# Substitutions in a minibinder against ribosomal protein S18-alanine N-acetyltransferase

The starting design is a helical minibinder of 66 residues that has no reliably predicted position on its target, the ribosomal protein S18-alanine N-acetyltransferase of Ligilactobacillus. All structures and changes in binding described here are predictions, not measurements.

Starting design: MSEESERILRARMREIDDSGERLTPDQRFNRYAEALKAAGFDTSKSKSELQNMVASALIYFAEKEQ

Target sequence: MTNYKTMFKQYKKVYSFEECLYQNRITLRQAIVTDINSFLQIEEDVYDGKTPWNHTAFLQEMLNNRRSIYISAVAKNEVIAFIGIDFYPLKCEAHITNFAVVTPYQGQGLAKFMMKKVMDFCKDEGYKVISLEVNNNNIIAKSLYAKMGFKEGKFLKNYYTETLEDAIEMYVYL

Computed backbone of the complex, before any changes:
Amino acid sequence: MTNYKTMFKQYKKVYSFEECLYQNRITLRQAIVTDINSFLQIEEDVYDGKTPWNHTAFLQEMLNNRRSIYISAVAKNEVIAFIGIDFYPLKCEAHITNFAVVTPYQGQGLAKFMMKKVMDFCKDEGYKVISLEVNNNNIIAKSLYAKMGFKEGKFLKNYYTETLEDAIEMYVYL
Amino acid sequence: MSEESERILRARMREIDDSGERLTPDQRFNRYAEALKAAGFDTSKSKSELQNMVASALIYFAEKEQ
């Protein structure tokens, strides 16, 4: 049985480093349960007061899903971004479940930096593809993922059950 | 909770994790609700109350594994 949380802890020693992005020092580390309150605040900021994932949803992924890893980005002792990844080894696929950067830290290359670290880890572990869904109306996110090499895939009608908004699958080969 | 309920609930929660299915948060929540029912808990409560029960179970097992 593969325990990706244990496997990521080994890789985490490499992730805990300082990066000077636009005069900020940012540390990437494995998320802890107390980070969830910060994730909800980031969601409220990015999604106009809405929290697509609630506290219990994060707990489900972080505490019981052994194929799931959450990574927090920390600046000045504040969690300012996070990324969630589910691993599907039989498909050689990593799936991004969540990815958000608080507004004041956007536009500074942090999202690209975080994705690059995830891509490097996935490639080193033999994964062939990273996939995600993005709101089809989120032009900024779609453009950002395209610049990172993601291609558009399947259109997902009414993907977001509360708003009935559509999503587009995006993927990148490693 | 009783030893029997704990054993059933843990086994069902492990099965959800081991399935390898890509589940949305709502789908996974519904699976945990079914696990609680199978373990003998009253799942006819409000969604908010059921969410608290699921959260409590997750924390309980995480603390026991430490």

Each design is made from the best design so far and compared with it. Substitutions carry forward only when their design ranks higher.

## D to Q at position 18

Changing D to Q at position 18, in helix 1, is computed to be favorable. The substitution removes a negative charge, but Q18 makes no consistent contact with the target, so the contacts leave the gain unexplained. This becomes the best design so far.

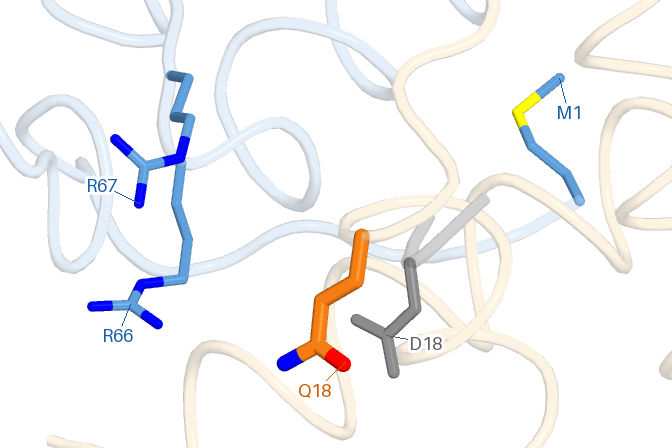
D (gray) to Q (orange) at position 18, with target M1, R66 and R67 in blue. These views use one predicted model apiece and draw its polar contacts as dashes; the text follows the consensus of the predictions, so the two can differ.

## D to S at position 17

With D to S at position 17, the design ranks lower. Binder D17 rests against target N64 and R66 and hydrogen bonds to the R66 backbone. S17 contacts only N64, bonding to its backbone, which suggests that serine is too short to span both residues.

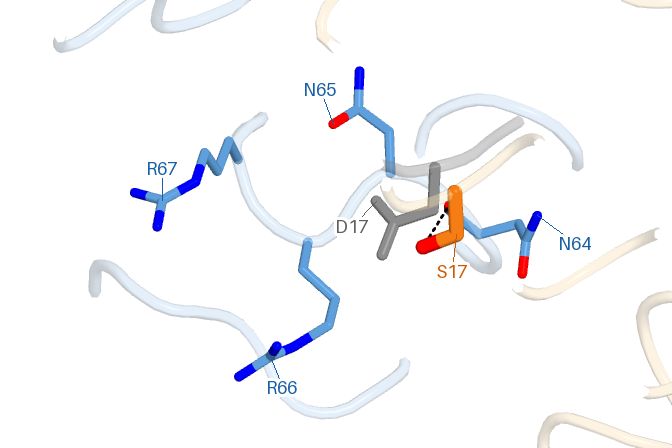
D to S at position 17, beside target N64 through R67.

## D to Q at position 17, F to L at position 29

Combining D to Q at position 17 with F to L at position 29 is expected to reduce affinity greatly. Beforehand, binder D17 engages target N64 and R66, and binder F29 grazes target Q60. Afterward, no dependable complex is predicted, and either substitution could be responsible.

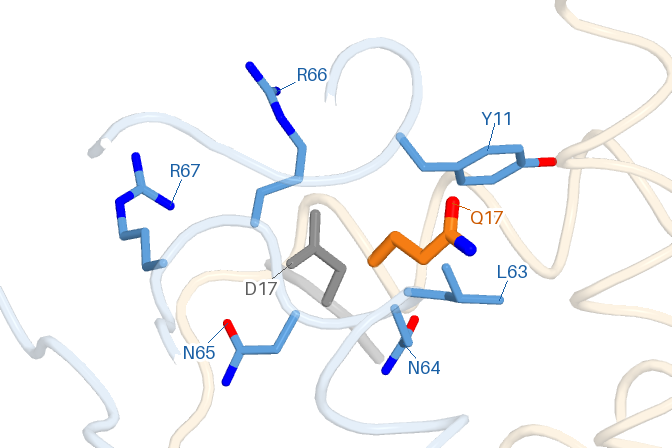
D to Q at position 17, with target Y11 and L63 through R67.

## Q to D at position 18, Y to L at position 32

The modelled interaction gets stronger with Q to D at position 18 and Y to L at position 32. The restored D18 forms a salt bridge with target R66 and a backbone hydrogen bond to R67. In helix 2, L32 keeps the tyrosine's packing against target Q60 but gives up its contact and hydrogen bond with N64.

Binder D17 and R28 also gain hydrogen bonds to the backbone of target R66 and N64, respectively. The smaller leucine may let the binder settle against this basic loop, although the two effects cannot be separated. Both substitutions carry forward.

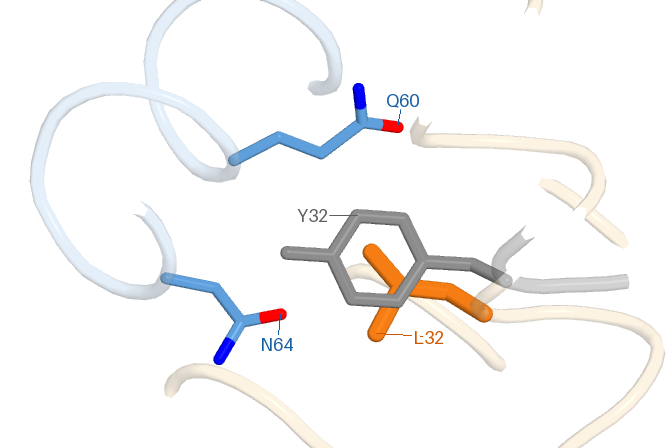
Y to L at position 32, facing target Q60 and N64.

## N to Q at position 30, L to Y at position 32

The design with N to Q at position 30 and L to Y at position 32 is far inferior by the score. Position 30 has no lasting target contact in either form. Y32 regains its hydrogen bond to target N64, while binder D17 loses backbone bonds to target N65 and R66, despite gaining a salt bridge. The bulky ring may disturb the fit at this loop.

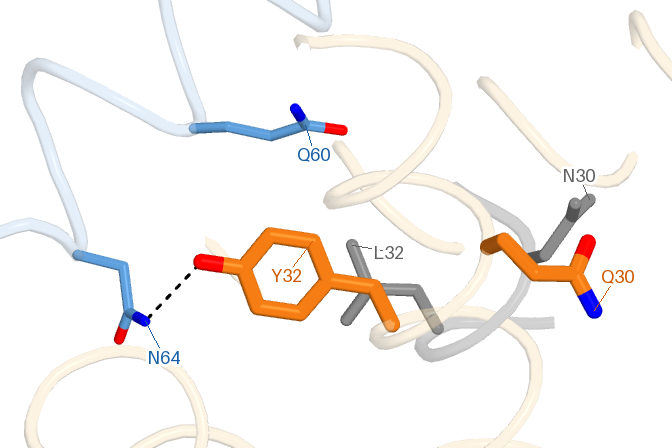
L to Y at position 32 and N to Q at position 30, with target Q60 and N64.

## D to Q at position 18, F to G at position 29

Together, D to Q at position 18 and F to G at position 29 are computed to be unfavorable. Neutral Q18 still lies against target R66 but loses the salt bridge and the bond to R67. G29 loses a light contact with target T56 and may loosen helix 2. Since Q18 is favorable in the starting design, it cannot simply be blamed here.

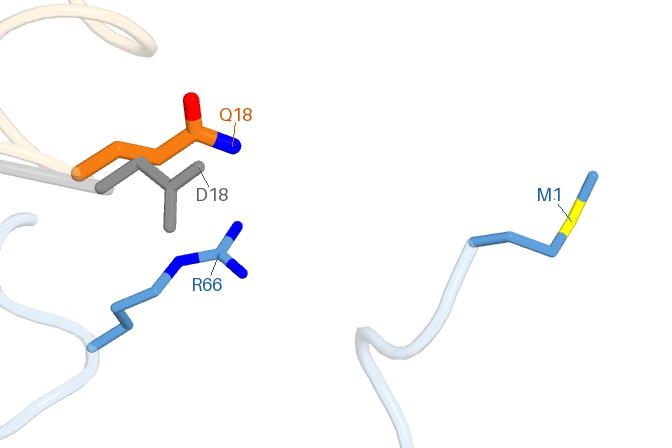
D to Q at position 18, near target M1 and R66.

## I to T at position 16, V to T at position 54

With I to T at position 16 and V to T at position 54, the design ranks far lower. Binder I16 brushes target N64 and binder V54 sits against target T56, whereas the variant cannot be placed reliably. Two polar side chains in place of hydrophobic ones may destabilize the binder's fold.

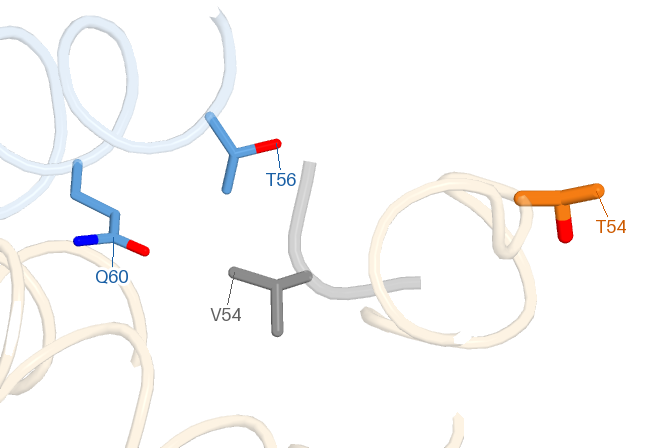
V to T at position 54, overlaid on the earlier pose, with target T56 and Q60.

## Q to L at position 51

Substituting Q to L at position 51, in helix 3, is expected to reduce affinity sharply. Binder Q51 only skims target N54 and T56, yet with leucine the binding geometry becomes uncertain. These polar neighbors may disfavor a side chain that cannot hydrogen bond.

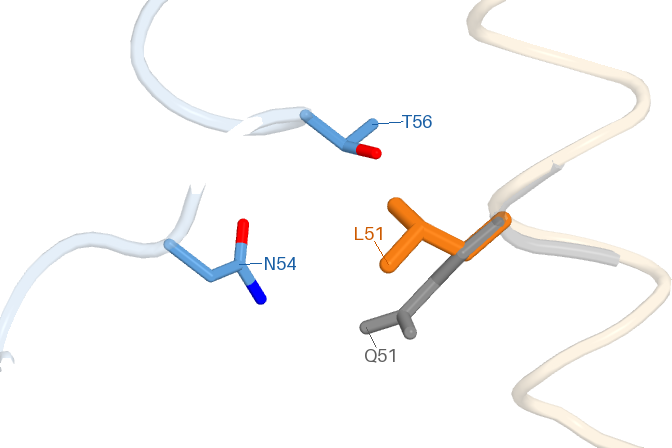
Q to L at position 51, overlaid on the earlier pose, with target N54 and T56.

## R to N at position 28, A to I at position 62

The modelled interaction gets much weaker with R to N at position 28 and A to I at position 62. Binder R28 forms a salt bridge with target E61, and binder A62 fits against target L63. The variant has no trustworthy pose; asparagine lacks arginine's charge and reach, and isoleucine may crowd L63.

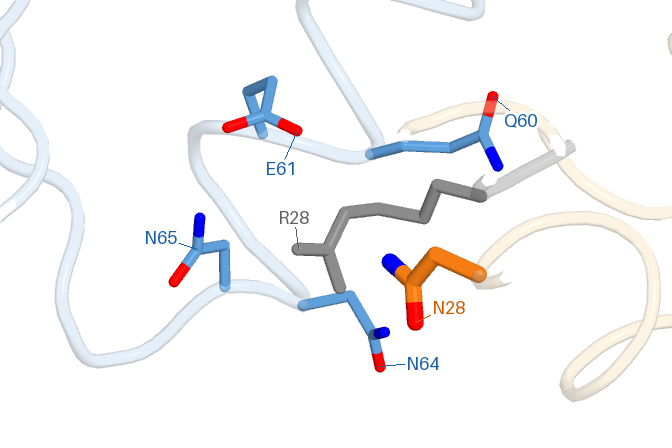
R to N at position 28, among target Q60, E61, N64 and N65.

## S to D at position 19, L to H at position 32

The score is essentially unchanged by S to D at position 19 and L to H at position 32. H32 keeps contact with target Q60 and adds a hydrogen bond to N64, while D19 loses serine's backbone bond to target R67 and binder R28 loses its bond to target N64. Gains and losses may cancel, and neither substitution is kept.

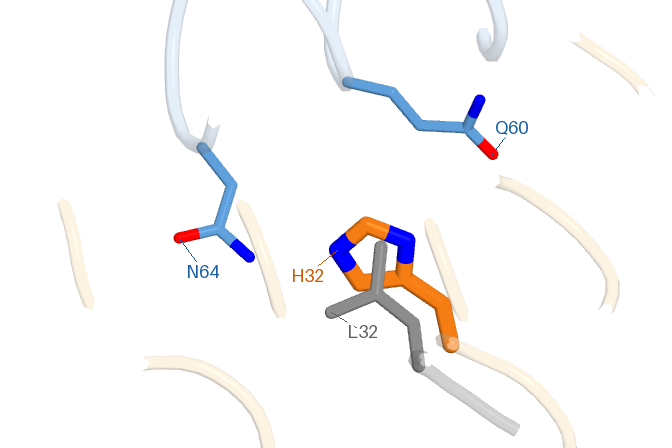
L to H at position 32, beside target Q60 and N64.

## R to E at position 22, L to Y at position 58

Pairing R to E at position 22 with L to Y at position 58 is computed to be strongly unfavorable. Binder R22, in a loop, forms salt bridges with target E93 and E133, while binder L58 nestles among target L59, Q60, L63 and N64. No convincing complex remains, plausibly because glutamate repels the acidic pair, tyrosine is too large, or both.

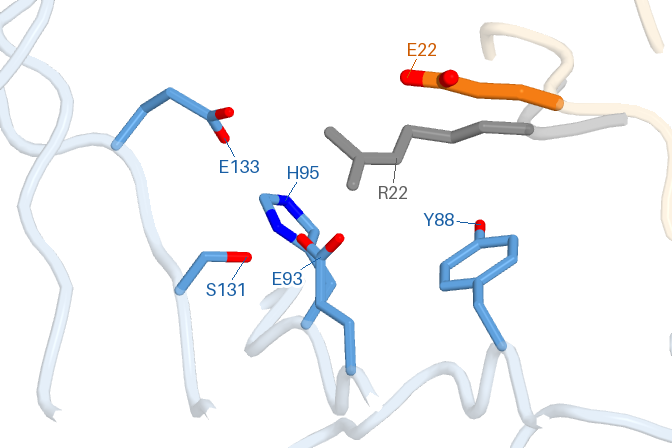
R to E at position 22, overlaid on the earlier pose, with target Y88, E93, H95 and E133.

## M to I at position 13, D to Q at position 17

A design carrying M to I at position 13 and D to Q at position 17 is inferior by the score. I13 preserves the backbone bond to target N64. Q17 bonds to the backbone of target L63 instead of N65 and R66, and binder D18 loses its bond to target R67. The longer glutamine may shift helix 1 along the loop.

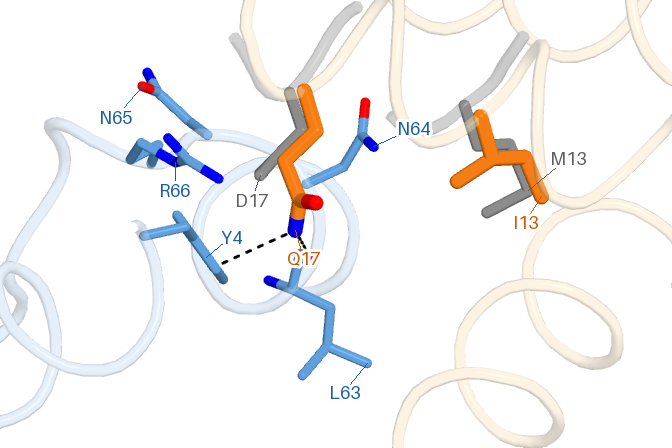
D to Q at position 17 and M to I at position 13, with target L63 through R66.

## S to D at position 2, F to L at position 61

Introducing S to D at position 2 and F to L at position 61 is expected to reduce affinity substantially. Neither position touches the target steadily, before or after, so direct contacts offer no explanation. Binder D17 loses backbone bonds to target N65 and R66, hinting at an indirect effect.

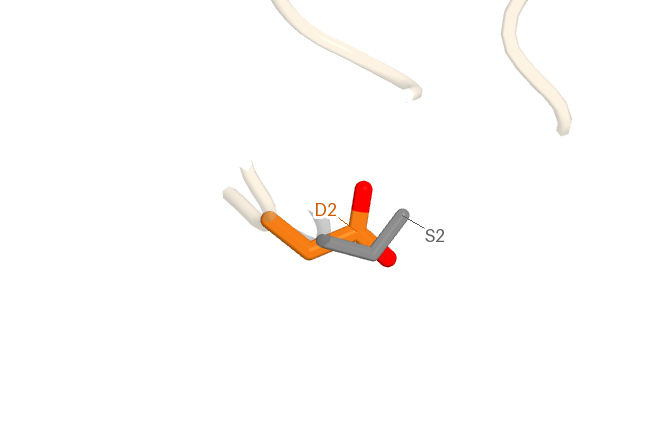
S to D at position 2, with no target residue close enough to draw.

## M to V at position 13, Q to S at position 51

The design ranks much lower with M to V at position 13 and Q to S at position 51. Binder M13 makes a backbone bond to target N64, and binder Q51 lightly meets target N54 and T56; the variant's placement is unresolved. Valine may weaken helix 1, and serine may fall short of the target.

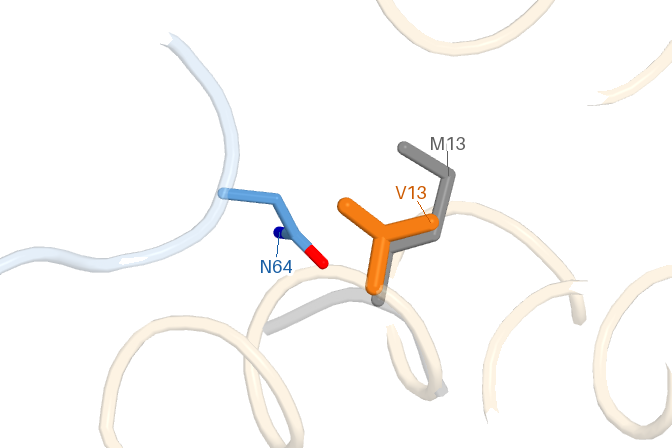
M to V at position 13, overlaid on the earlier pose, beside target N64.

## R to S at position 28

With R to S at position 28, the modelled interaction gets far weaker. Arginine lies along target Q60 and N65, pairs with E61 and bonds to the N64 backbone. Serine offers only a hydrogen bond to Q60, and binder D17 also loses backbone bonds to the target loop. Length and positive charge both appear to matter.

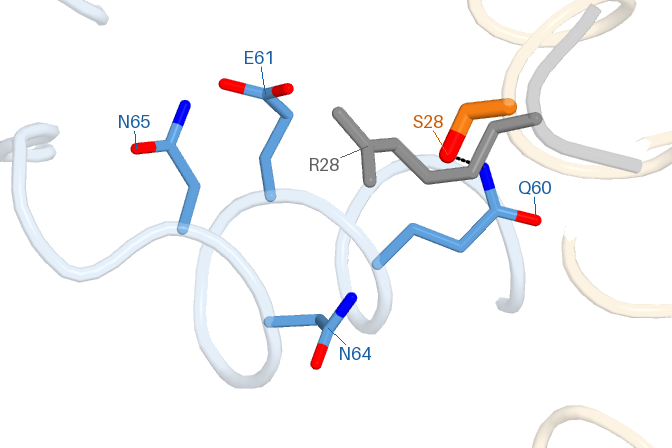
R to S at position 28, with target Q60, E61, N64 and N65.

## Q to E at position 51, A to Q at position 55

Combining Q to E at position 51 with A to Q at position 55 is expected to enhance affinity. Both positions previously make only glancing contacts. Now binder E51 hydrogen bonds to target N54, and binder Q55 bonds to target H55 and T56 while packing against T56 and L59. Binder F29 replaces V54 against target T56. Better polar pairing probably explains the gain, and both substitutions carry forward.

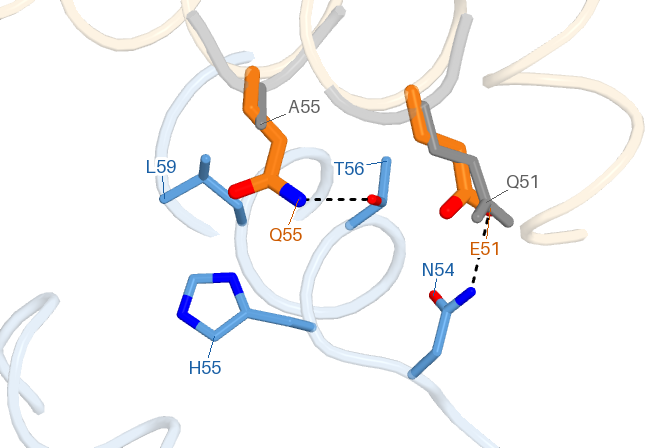
A to Q at position 55 and Q to E at position 51, with target N54, H55, T56 and L59.

## R to E at position 28, F to Q at position 29

The design with R to E at position 28 and F to Q at position 29 is markedly inferior by the score. It replaces the binder's partners for target E61 and T56, and no reliable arrangement emerges. Repulsion between binder E28 and target E61 is plausible, though losing the aromatic ring may contribute.

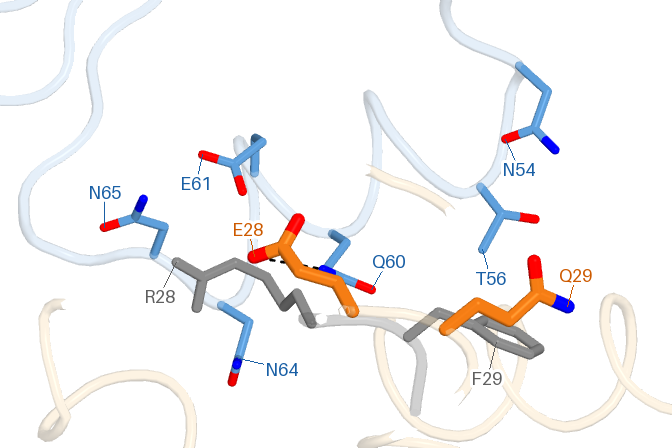
R to E at position 28 and F to Q at position 29, near target T56, Q60 and E61.

## F to A at position 29

Changing F to A at position 29 is computed to be highly unfavorable. Binder F29 rests on target T56, and without its ring the binder has no well-defined pose. The ring may support both this contact and the binder's own packing.

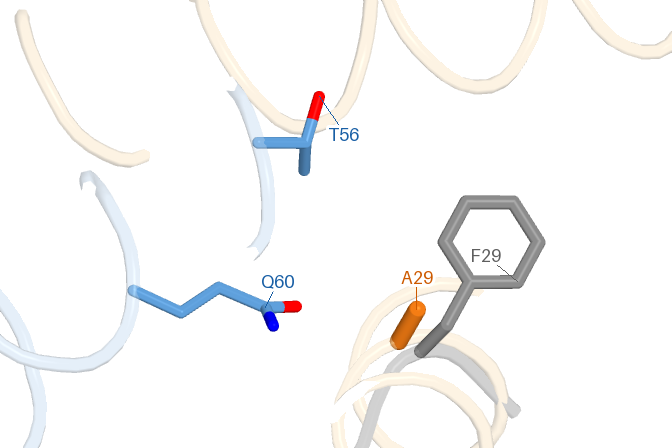
F to A at position 29, beside target T56 and Q60.

## The final design and what the target favors

The best design overall carries Y to L at position 32, Q to E at position 51 and A to Q at position 55. It ranks far higher than the start, and its interface is predicted with confidence.

Final design: MSEESERILRARMREIDDSGERLTPDQRFNRLAEALKAAGFDTSKSKSELENMVQSALIYFAEKEQ

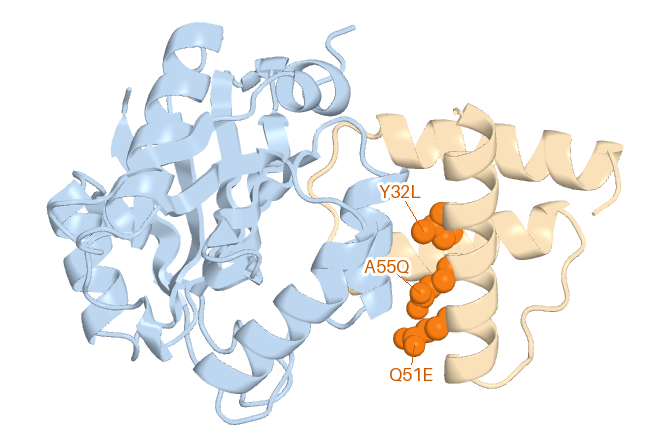
The final complex, with the target pale blue, the binder pale orange and side chains that differ from the start as orange spheres.

The predictions favor a binder that matches the target's charged patches. Binder D17 and D18 meet the target loop bearing R66 and R67, with firmer evidence for aspartate at 17 than at 18. Long, positive side chains suit the acidic sites: binder R28 reaches target E61, and binder R22 reaches target E93 and E133.

Along the target helix from H55 to N64, the favored binder packs with P25, F29, L32, L58, I59 and A62, although only F29 is tested alone. Its polar E51 and Q55 supply hydrogen bonds at the start of that helix.

The predictions argue against shortening binder R28 or F29 and against leucine at position 51. Paired substitutions also caution against reversing either arginine's charge and against tyrosine at position 32 or 58. An added hydrogen bond appears to be worth little if it costs the binder its backbone contacts with the target loop.